The target is a bacterial DUF488 domain-containing protein: MRKIVTIGVYGFDAESFLQRLRAAKVGLLLDIRRRRGVRGAEYAWANSLRLQAALEQAGIGYEHHLELAPTVEMLHLQHAEDDRSGVGKRSRRVLDGEYVRRYTGEILDRTDLTPVVSGSGVTALLCVERDPEACHRSLIAQRLAERHYLRIEHLLPD

The starting design is an 84-residue minibinder: MSRRERLEELAYEAFLETRERLRREGIYRGQFQIGPDIKLEMEAEPGSDRVYVHWRKGGKEKEVVLDARNIREDIRKLMEEILQ

The two are predicted to dock like this:
Amino acid sequence: MRKIVTIGVYGFDAESFLQRLRAAKVGLLLDIRRRRGVRGAEYAWANSLRLQAALEQAGIGYEHHLELAPTVEMLHLQHAEDDRSGVGKRSRRVLDGEYVRRYTGEILDRTDLTPVVSGSGVTALLCVERDPEACHRSLIAQRLAERHYLRIEHLLPD
Amino acid sequence: MSRRERLEELAYEAFLETRERLRREGIYRGQFQIGPDIKLEMEAEPGSDRVYVHWRKGGKEKEVVLDARNIREDIRKLMEEILQ
């Protein structure tokens, strides 16, 4: 049985992040960020090279799946909605409706998700936001639950 | 297998994962998603056959208790209520 989890960056530190992946027995992490860096010294552990080194030491595989990342244009749409709503990436709770429509039609409908659901063990989908609903990982999770009949666990910081 | 039966199976799997994670970790609260819009938050008590579930679907939400000793019927009732 294939197990899929999701995880973000905000709210974790390096130790708690790896602990959460270990507790869920994650064997493979799929990085679905367009840009693999997070601003702030407290999140430097999530920058691509540092994250890959930490995962390797933990025995967790890593793959960057840019085909599942939002486009720059989609990111601009969401940033504009954030600005209008007076929220930042760290406090967002819901994705903009146009962003959802564009991501679904341009990415999800055109991408073969078989690589995400095939294989054995537990696979994690990584993006940045604390709340899955603020991130495209929730849109992937919805598609997986709907079309591949999978149970998704959202790993959250304490 | 029907869509309802599939969802029942996924909820049952979440219940089993919650109990296994509690047994292994001592404390566990699971955040699961099944189907496109069904969210289940599950928490087990140490030393208990019960798992507490807070479910949400669309604008509806409730808290219920699943008992390991009656789990198949409890899952069926849970899914019947969620899909109502």
């Amino acid at each position: 049985m294939r197990k899929i989890v999701t995880i973000g960056v905000y709210g974790f530190d390096a130790e708690s992040f790896l602990q959460r992946l270990r507790a869920a027995k994650v064997g493979l992490l799929l990085d679905i960020r367009r840009r693999r860096g997070v601003r702030g010294a407290e999140y430097a552990w999530a920058n691509s090279l540092r994250l890959q080194a930490a995962l390797e030491q933990a025995g967790i595989g890593y793959e960057h799946h840019l085909e599942l990342a939002p486009t720059v244009e989609m990111l601009h749409l969401q940033h504009a909605e954030d600005d209008r709503s007076g929220v930042g990436k760290r406090s967002r709770r819901v994705l903009d409706g146009e962003y959802v429509r564009r991501y679904t039609g341009e990415i999800l409908d055109r991408t073969d998700l078989t690589p995400v659901v095939s294989g054995s063990g537990v696979t994690a989908l990584l993006c940045v936001e604390r709340d899955p609903e603020a991130c495209h990982r929730s849109l992937i999770a919805q598609r997986l639950a709907e079309r591949h009949y999978l149970r998704i666990e959202h790993l959250l910081p304490d | 297998m029907s869509r309802r039966e599939r969802l029942e199976e996924l909820a049952y799997e979440a219940f089993l994962e919650t109990r296994e994670r509690l047994r292994r970790e001592g404390i566990y609260r699971g955040q699961f998603q099944i189907g496109p819009d069904i969210k289940l938050e599950m928490e087990a008590e140490p030393g208990s056959d019960r798992v507490y579930v807070h479910w949400r679907k669309g604008g509806k939400e409730k808290e219920v208790v699943l008992d390991a000793r009656n789990i198949r019927e409890d899952i069926r009732k849970l899914m019947e209520e969620i899909l109502q």

The site centres on the target's C-terminal strand, R151 to H154, with the loop before it, the N-terminus and nearby helices. The binder's first strand pairs with it through backbone hydrogen bonds, Q31 to target H154 and Q33 to target I152. The binder's first helix runs from target Y149, past the charged target residues R151, K3 and E153, to target A23. All structures and outcomes described here are computed, by predicting each complex and evaluating its interface, and none is measured.

The first design, E17T/I34K, is expected to be a much weaker binder than the start. E17, in the helix, forms a salt bridge with target K3, while I34, in the strand, rests against target R151. The edits remove an acid and add a base beside these positive residues, which may be unfavourable. The variant cannot be placed reliably on the target, however, and the two effects cannot be separated.

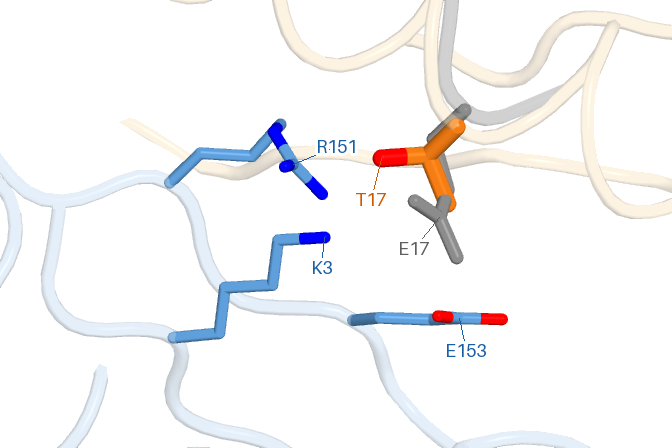
E17T, overlaid on the earlier pose near target K3, R151 and E153, with the old side chain gray, the new one orange and target residues blue. In every panel, a dashed line is a polar contact in that particular model; the description keeps to bonds found in a majority of the models.

R21Q, one helical turn along, gives a weaker predicted binder. The arginine lies against target A23 and pairs with target E153. Glutamine instead hydrogen bonds to the backbone of target A23, and binder Y28 gains a bond to target R20. These neutral bonds apparently do not repay the lost salt bridge.

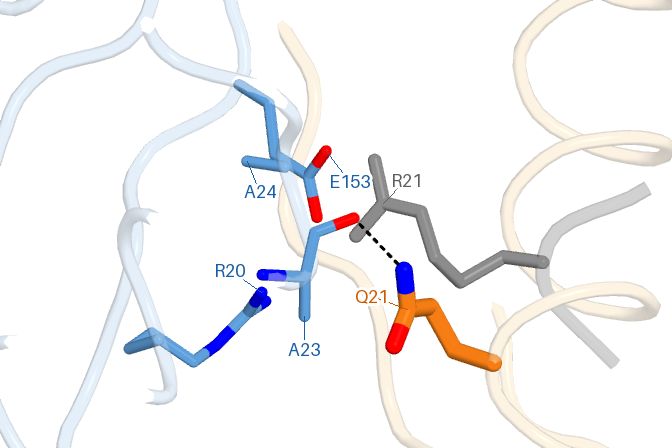
R21Q with target R20, A23, A24 and E153.

With A14W/Q33V, expected binding is far weaker. A14, in the helix, only grazes target R151, whereas Q33 joins the strand pairing and hydrogen bonds to target H154. Tryptophan may be too bulky, and valine has no polar side chain to offer, but no dependable complex emerges to test either idea.

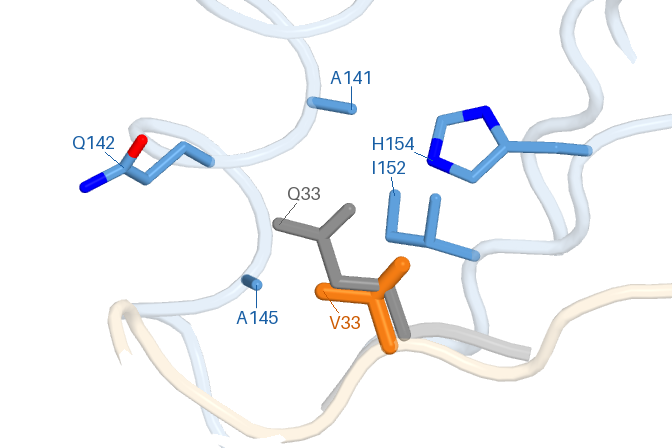
Q33V with target A141, Q142, A145, I152 and H154.

R21I is expected to make a stronger binder, and this design replaces the start as the current lead. Isoleucine gives up the salt bridge to target E153 and just brushes target A23. Elsewhere, target R151 exchanges its packing against binder F32 and I34 for a salt bridge with E17. Binder L10 also reaches target M1, and the binder's own M1 meets target Y149. The benefit may come from how the whole helix settles, more than from the isoleucine's light contact.

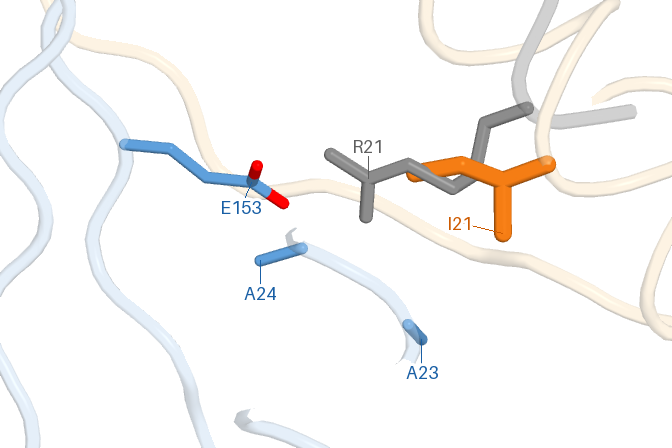
R21I with target A23, A24 and E153.

The strand edits Q31A/Q33H yield a much weaker predicted binder than the current lead. Besides their backbone bonds, Q31 covers target H154 and L156, and Q33 contacts target I152 and H154. Alanine and histidine could make the same backbone bonds, yet the variant's placement is uncertain, which suggests that at least one glutamine side chain matters.

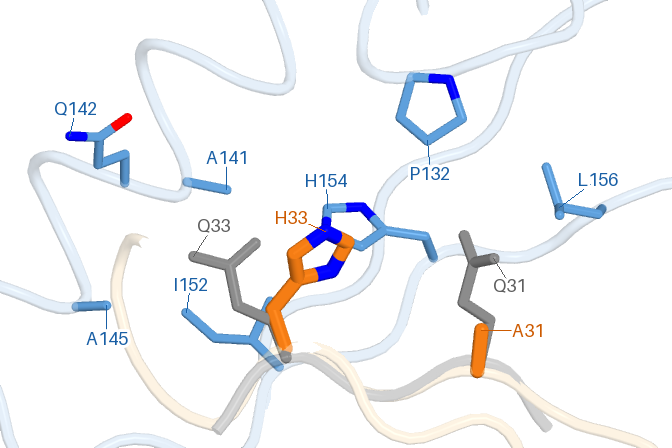
Q31A/Q33H overlaid on the earlier pose, near target residues including I152, H154 and L156.

L10A/Q33R is also expected to bind far more weakly. L10, in the helix, sits among target M1, Y149 and R151, a space alanine would fill poorly. Arginine at 33 brings length and charge to a spot where glutamine fits against target I152 and H154. Either could be responsible, as the modelled complex is too uncertain to show new contacts.

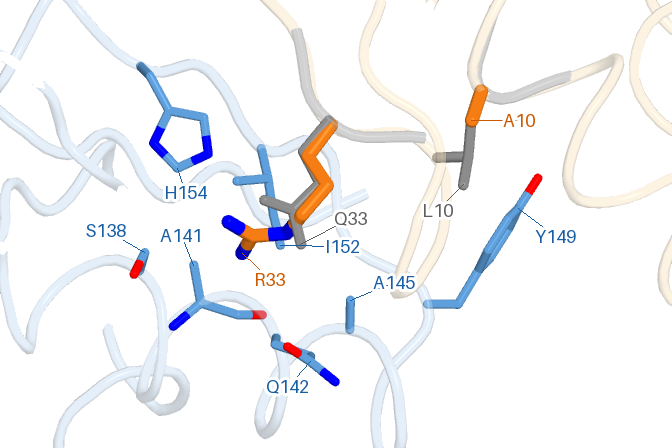
L10A/Q33R overlaid on the earlier pose, near target residues including Y149, I152 and H154.

For R24I/F32R, the prediction is a much weaker binder. R24, late in the helix, hydrogen bonds to the backbone of target A23, which an isoleucine side chain cannot do. F32, in the strand, lies against target E153. Arginine might seem a natural partner for that acid, but it sacrifices the ring's packing surface. No trustworthy arrangement is found, so the cause stays open.

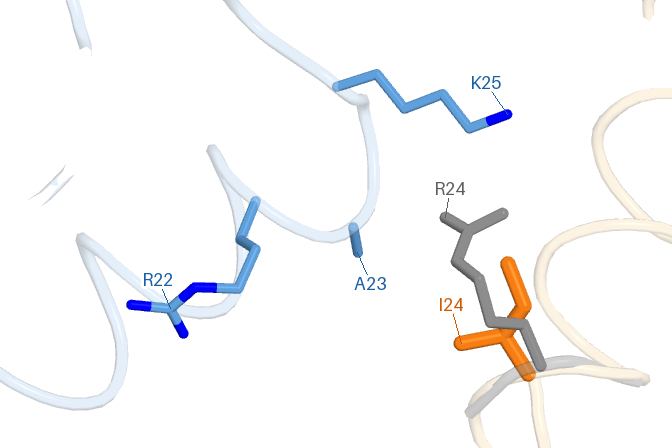
R24I overlaid on the earlier pose, near target R22, A23 and K25.

R6Q/G58D produces a stronger expected binder, and both edits join R21I in the current lead. Glutamine, early in the helix, leans on target Y149 as arginine did, while loop position 58 has no lasting target contact before or after. Binder E25 newly touches target A23. These contacts do little to explain the gain or assign it to either edit.

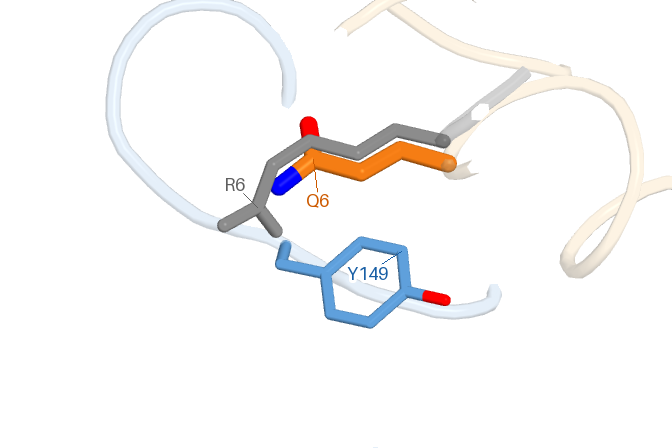
R6Q beside target Y149.

The single edit L10Q is expected to give a far weaker binder. Glutamine still meets target M1 and Y149 and adds a hydrogen bond to the backbone of target L150, but loses leucine's packing against target R151. This patch probably prefers a nonpolar partner, since burying an amide costs interactions with water that the new bond may not recover.

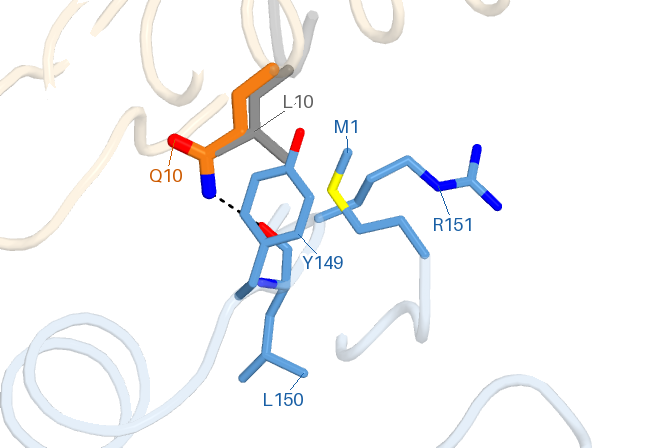
L10Q with target M1, Y149, L150 and R151.

Q6R/I21R restores two original arginines, and predicted binding is much weaker. Position 6 stays against target Y149. R21 regains its salt bridge to target E153, but E17 loses its bridges to target K3 and R151, and L10 parts from target M1. This largely reverses the shifts seen with R21I, pointing to position 21, although this design does not isolate it.

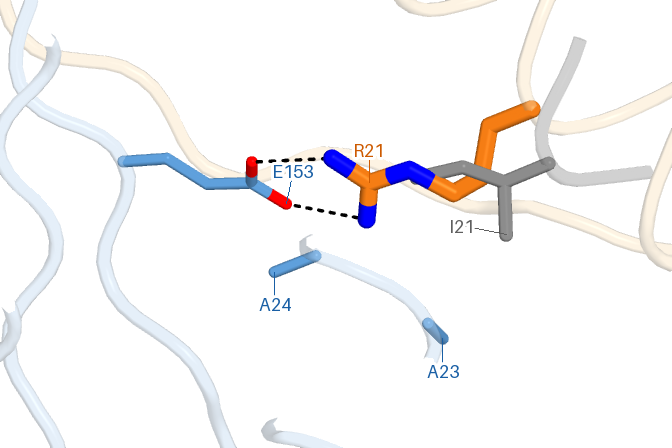
I21R with target A23, A24 and E153.

From Q6R/L10Q comes another far weaker expected binder. R6 keeps the contact with target Y149, Q10 again trades packing on target R151 for a bond to the backbone of target L150, and E25 leaves target A23. Given its effect alone, L10Q is probably enough to explain the result.

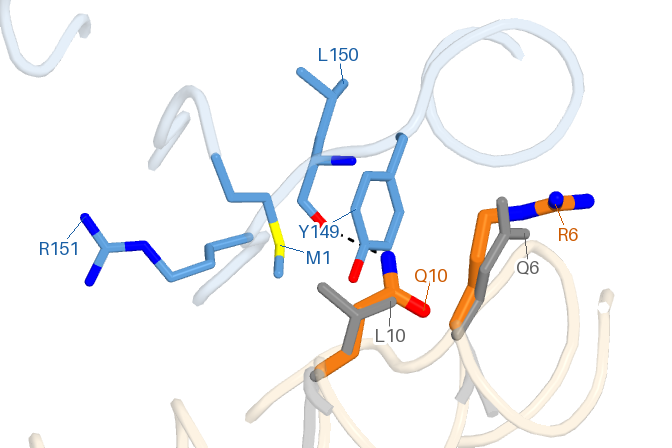
Q6R/L10Q with target M1, Y149, L150 and R151.

R24D is predicted to weaken binding greatly. R24 sits near the like charge of target K25, so an acid might look helpful. The short aspartate, however, makes no persistent contact: the hydrogen bond to the backbone of target A23 disappears, as does E25's packing there. Reach and hydrogen bond donation seem to outweigh the repulsion.

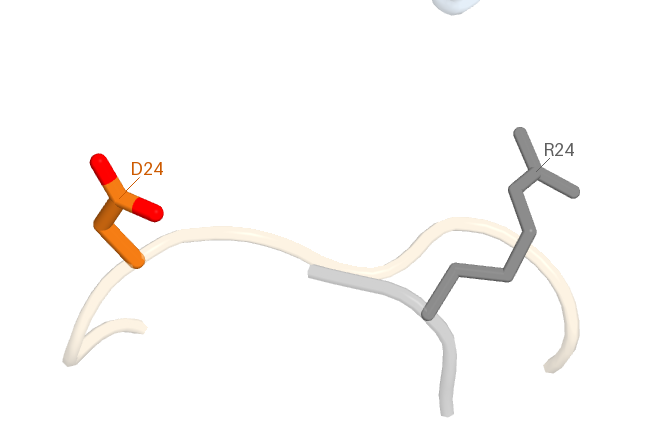
R24D, with the earlier binder overlaid on the new pose.

Q6K/I21M leaves expected binding about the same, and the current lead stands. Lysine takes over the contact with target Y149, and methionine rests on target A23. Binder R56 gains a salt bridge to target E133, while E25 loses contact with target A23. Both replacements may be tolerated, or their effects may cancel.

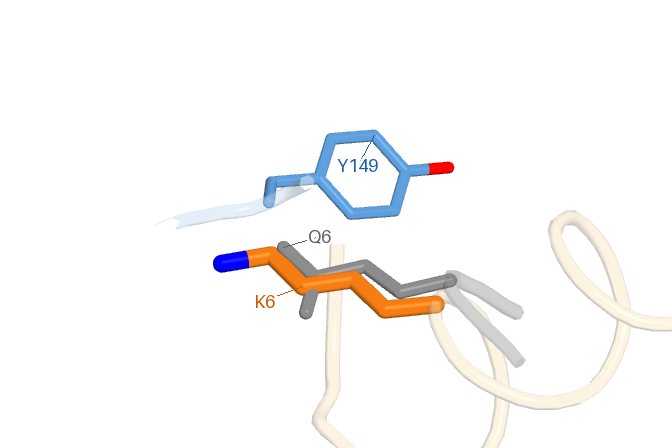
Q6K beside target Y149.

Shortening the side chain with I21V gives a weaker predicted binder. Valine no longer stays in touch with target A23, E25 also loses that contact, and E17 loses its bridge to target R151. Light as it is, isoleucine's contact may help to position the helix.

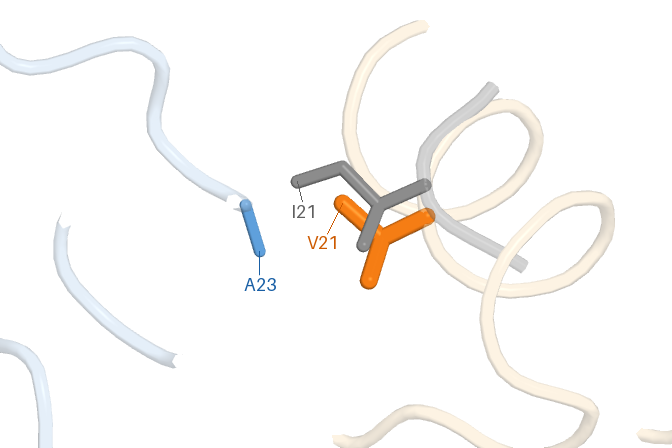
I21V beside target A23.

Q6R/Y28P is expected to be a stronger binder and becomes the current lead. Position 6 remains against target Y149. In the loop after the helix, proline gives up tyrosine's hydrogen bond to target E153 and makes no regular contact itself, but neighbouring I27 now lies against target Q19 and R20. Proline's restricted backbone may shape the loop to present I27, though neither edit is tested alone.

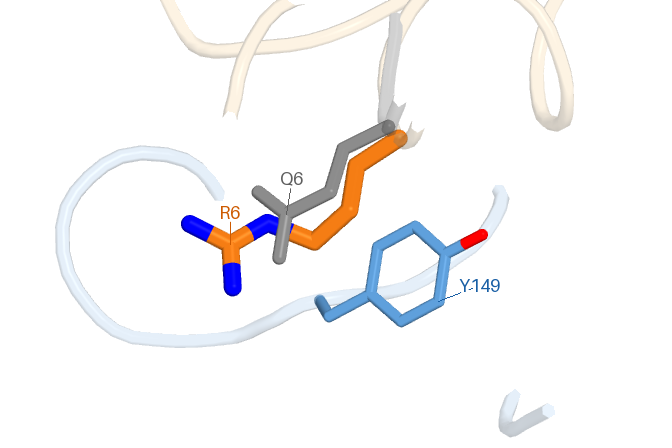
Q6R beside target Y149.

This design is the best overall, and is expected to be a far stronger binder than the start, with a confidently predicted interface. It carries R21I/Y28P/G58D, position 6 having returned to arginine: MSRRERLEELAYEAFLETREILRREGIPRGQFQIGPDIKLEMEAEPGSDRVYVHWRKDGKEKEVVLDARNIREDIRKLMEEILQ

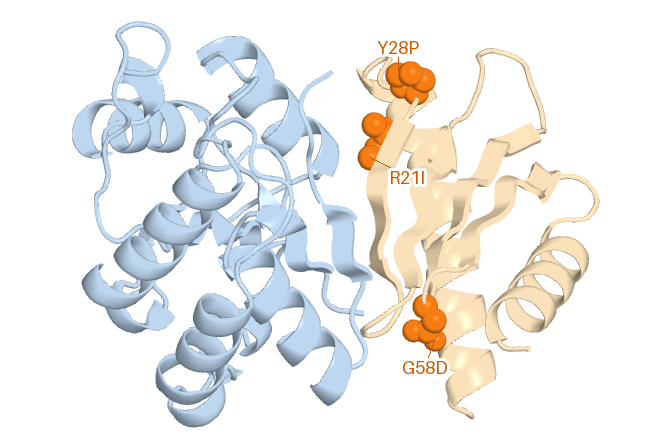
The final complex, with the target pale blue, the binder pale orange and the side chains of R21I/Y28P/G58D as orange spheres.

Against this target, the predictions favor a binder that pairs a strand with target I152 and H154 and lays a helix alongside. In the strand, they favor keeping glutamine at 31 and 33, phenylalanine at 32 and isoleucine at 34, though these are changed only in paired edits. In the helix, they favor nonpolar leucine at 10 against target M1, Y149 and R151, an acid at 17 that reaches target K3 and R151, and arginine at 24 to bond with the backbone of target A23. Position 21 appears to want a nonpolar side chain long enough to touch target A23, such as isoleucine or perhaps methionine. Position 6 meets target Y149 as arginine, glutamine or lysine, and proline at 28 accompanies extra packing by I27.

The predictions disfavor glutamine at 10, aspartate at 24, and arginine, glutamine or the shorter valine at 21. They also caution against judging a polar contact in isolation: the best design gives up both a salt bridge and a hydrogen bond to target E153, while several weaker predicted binders gain a hydrogen bond.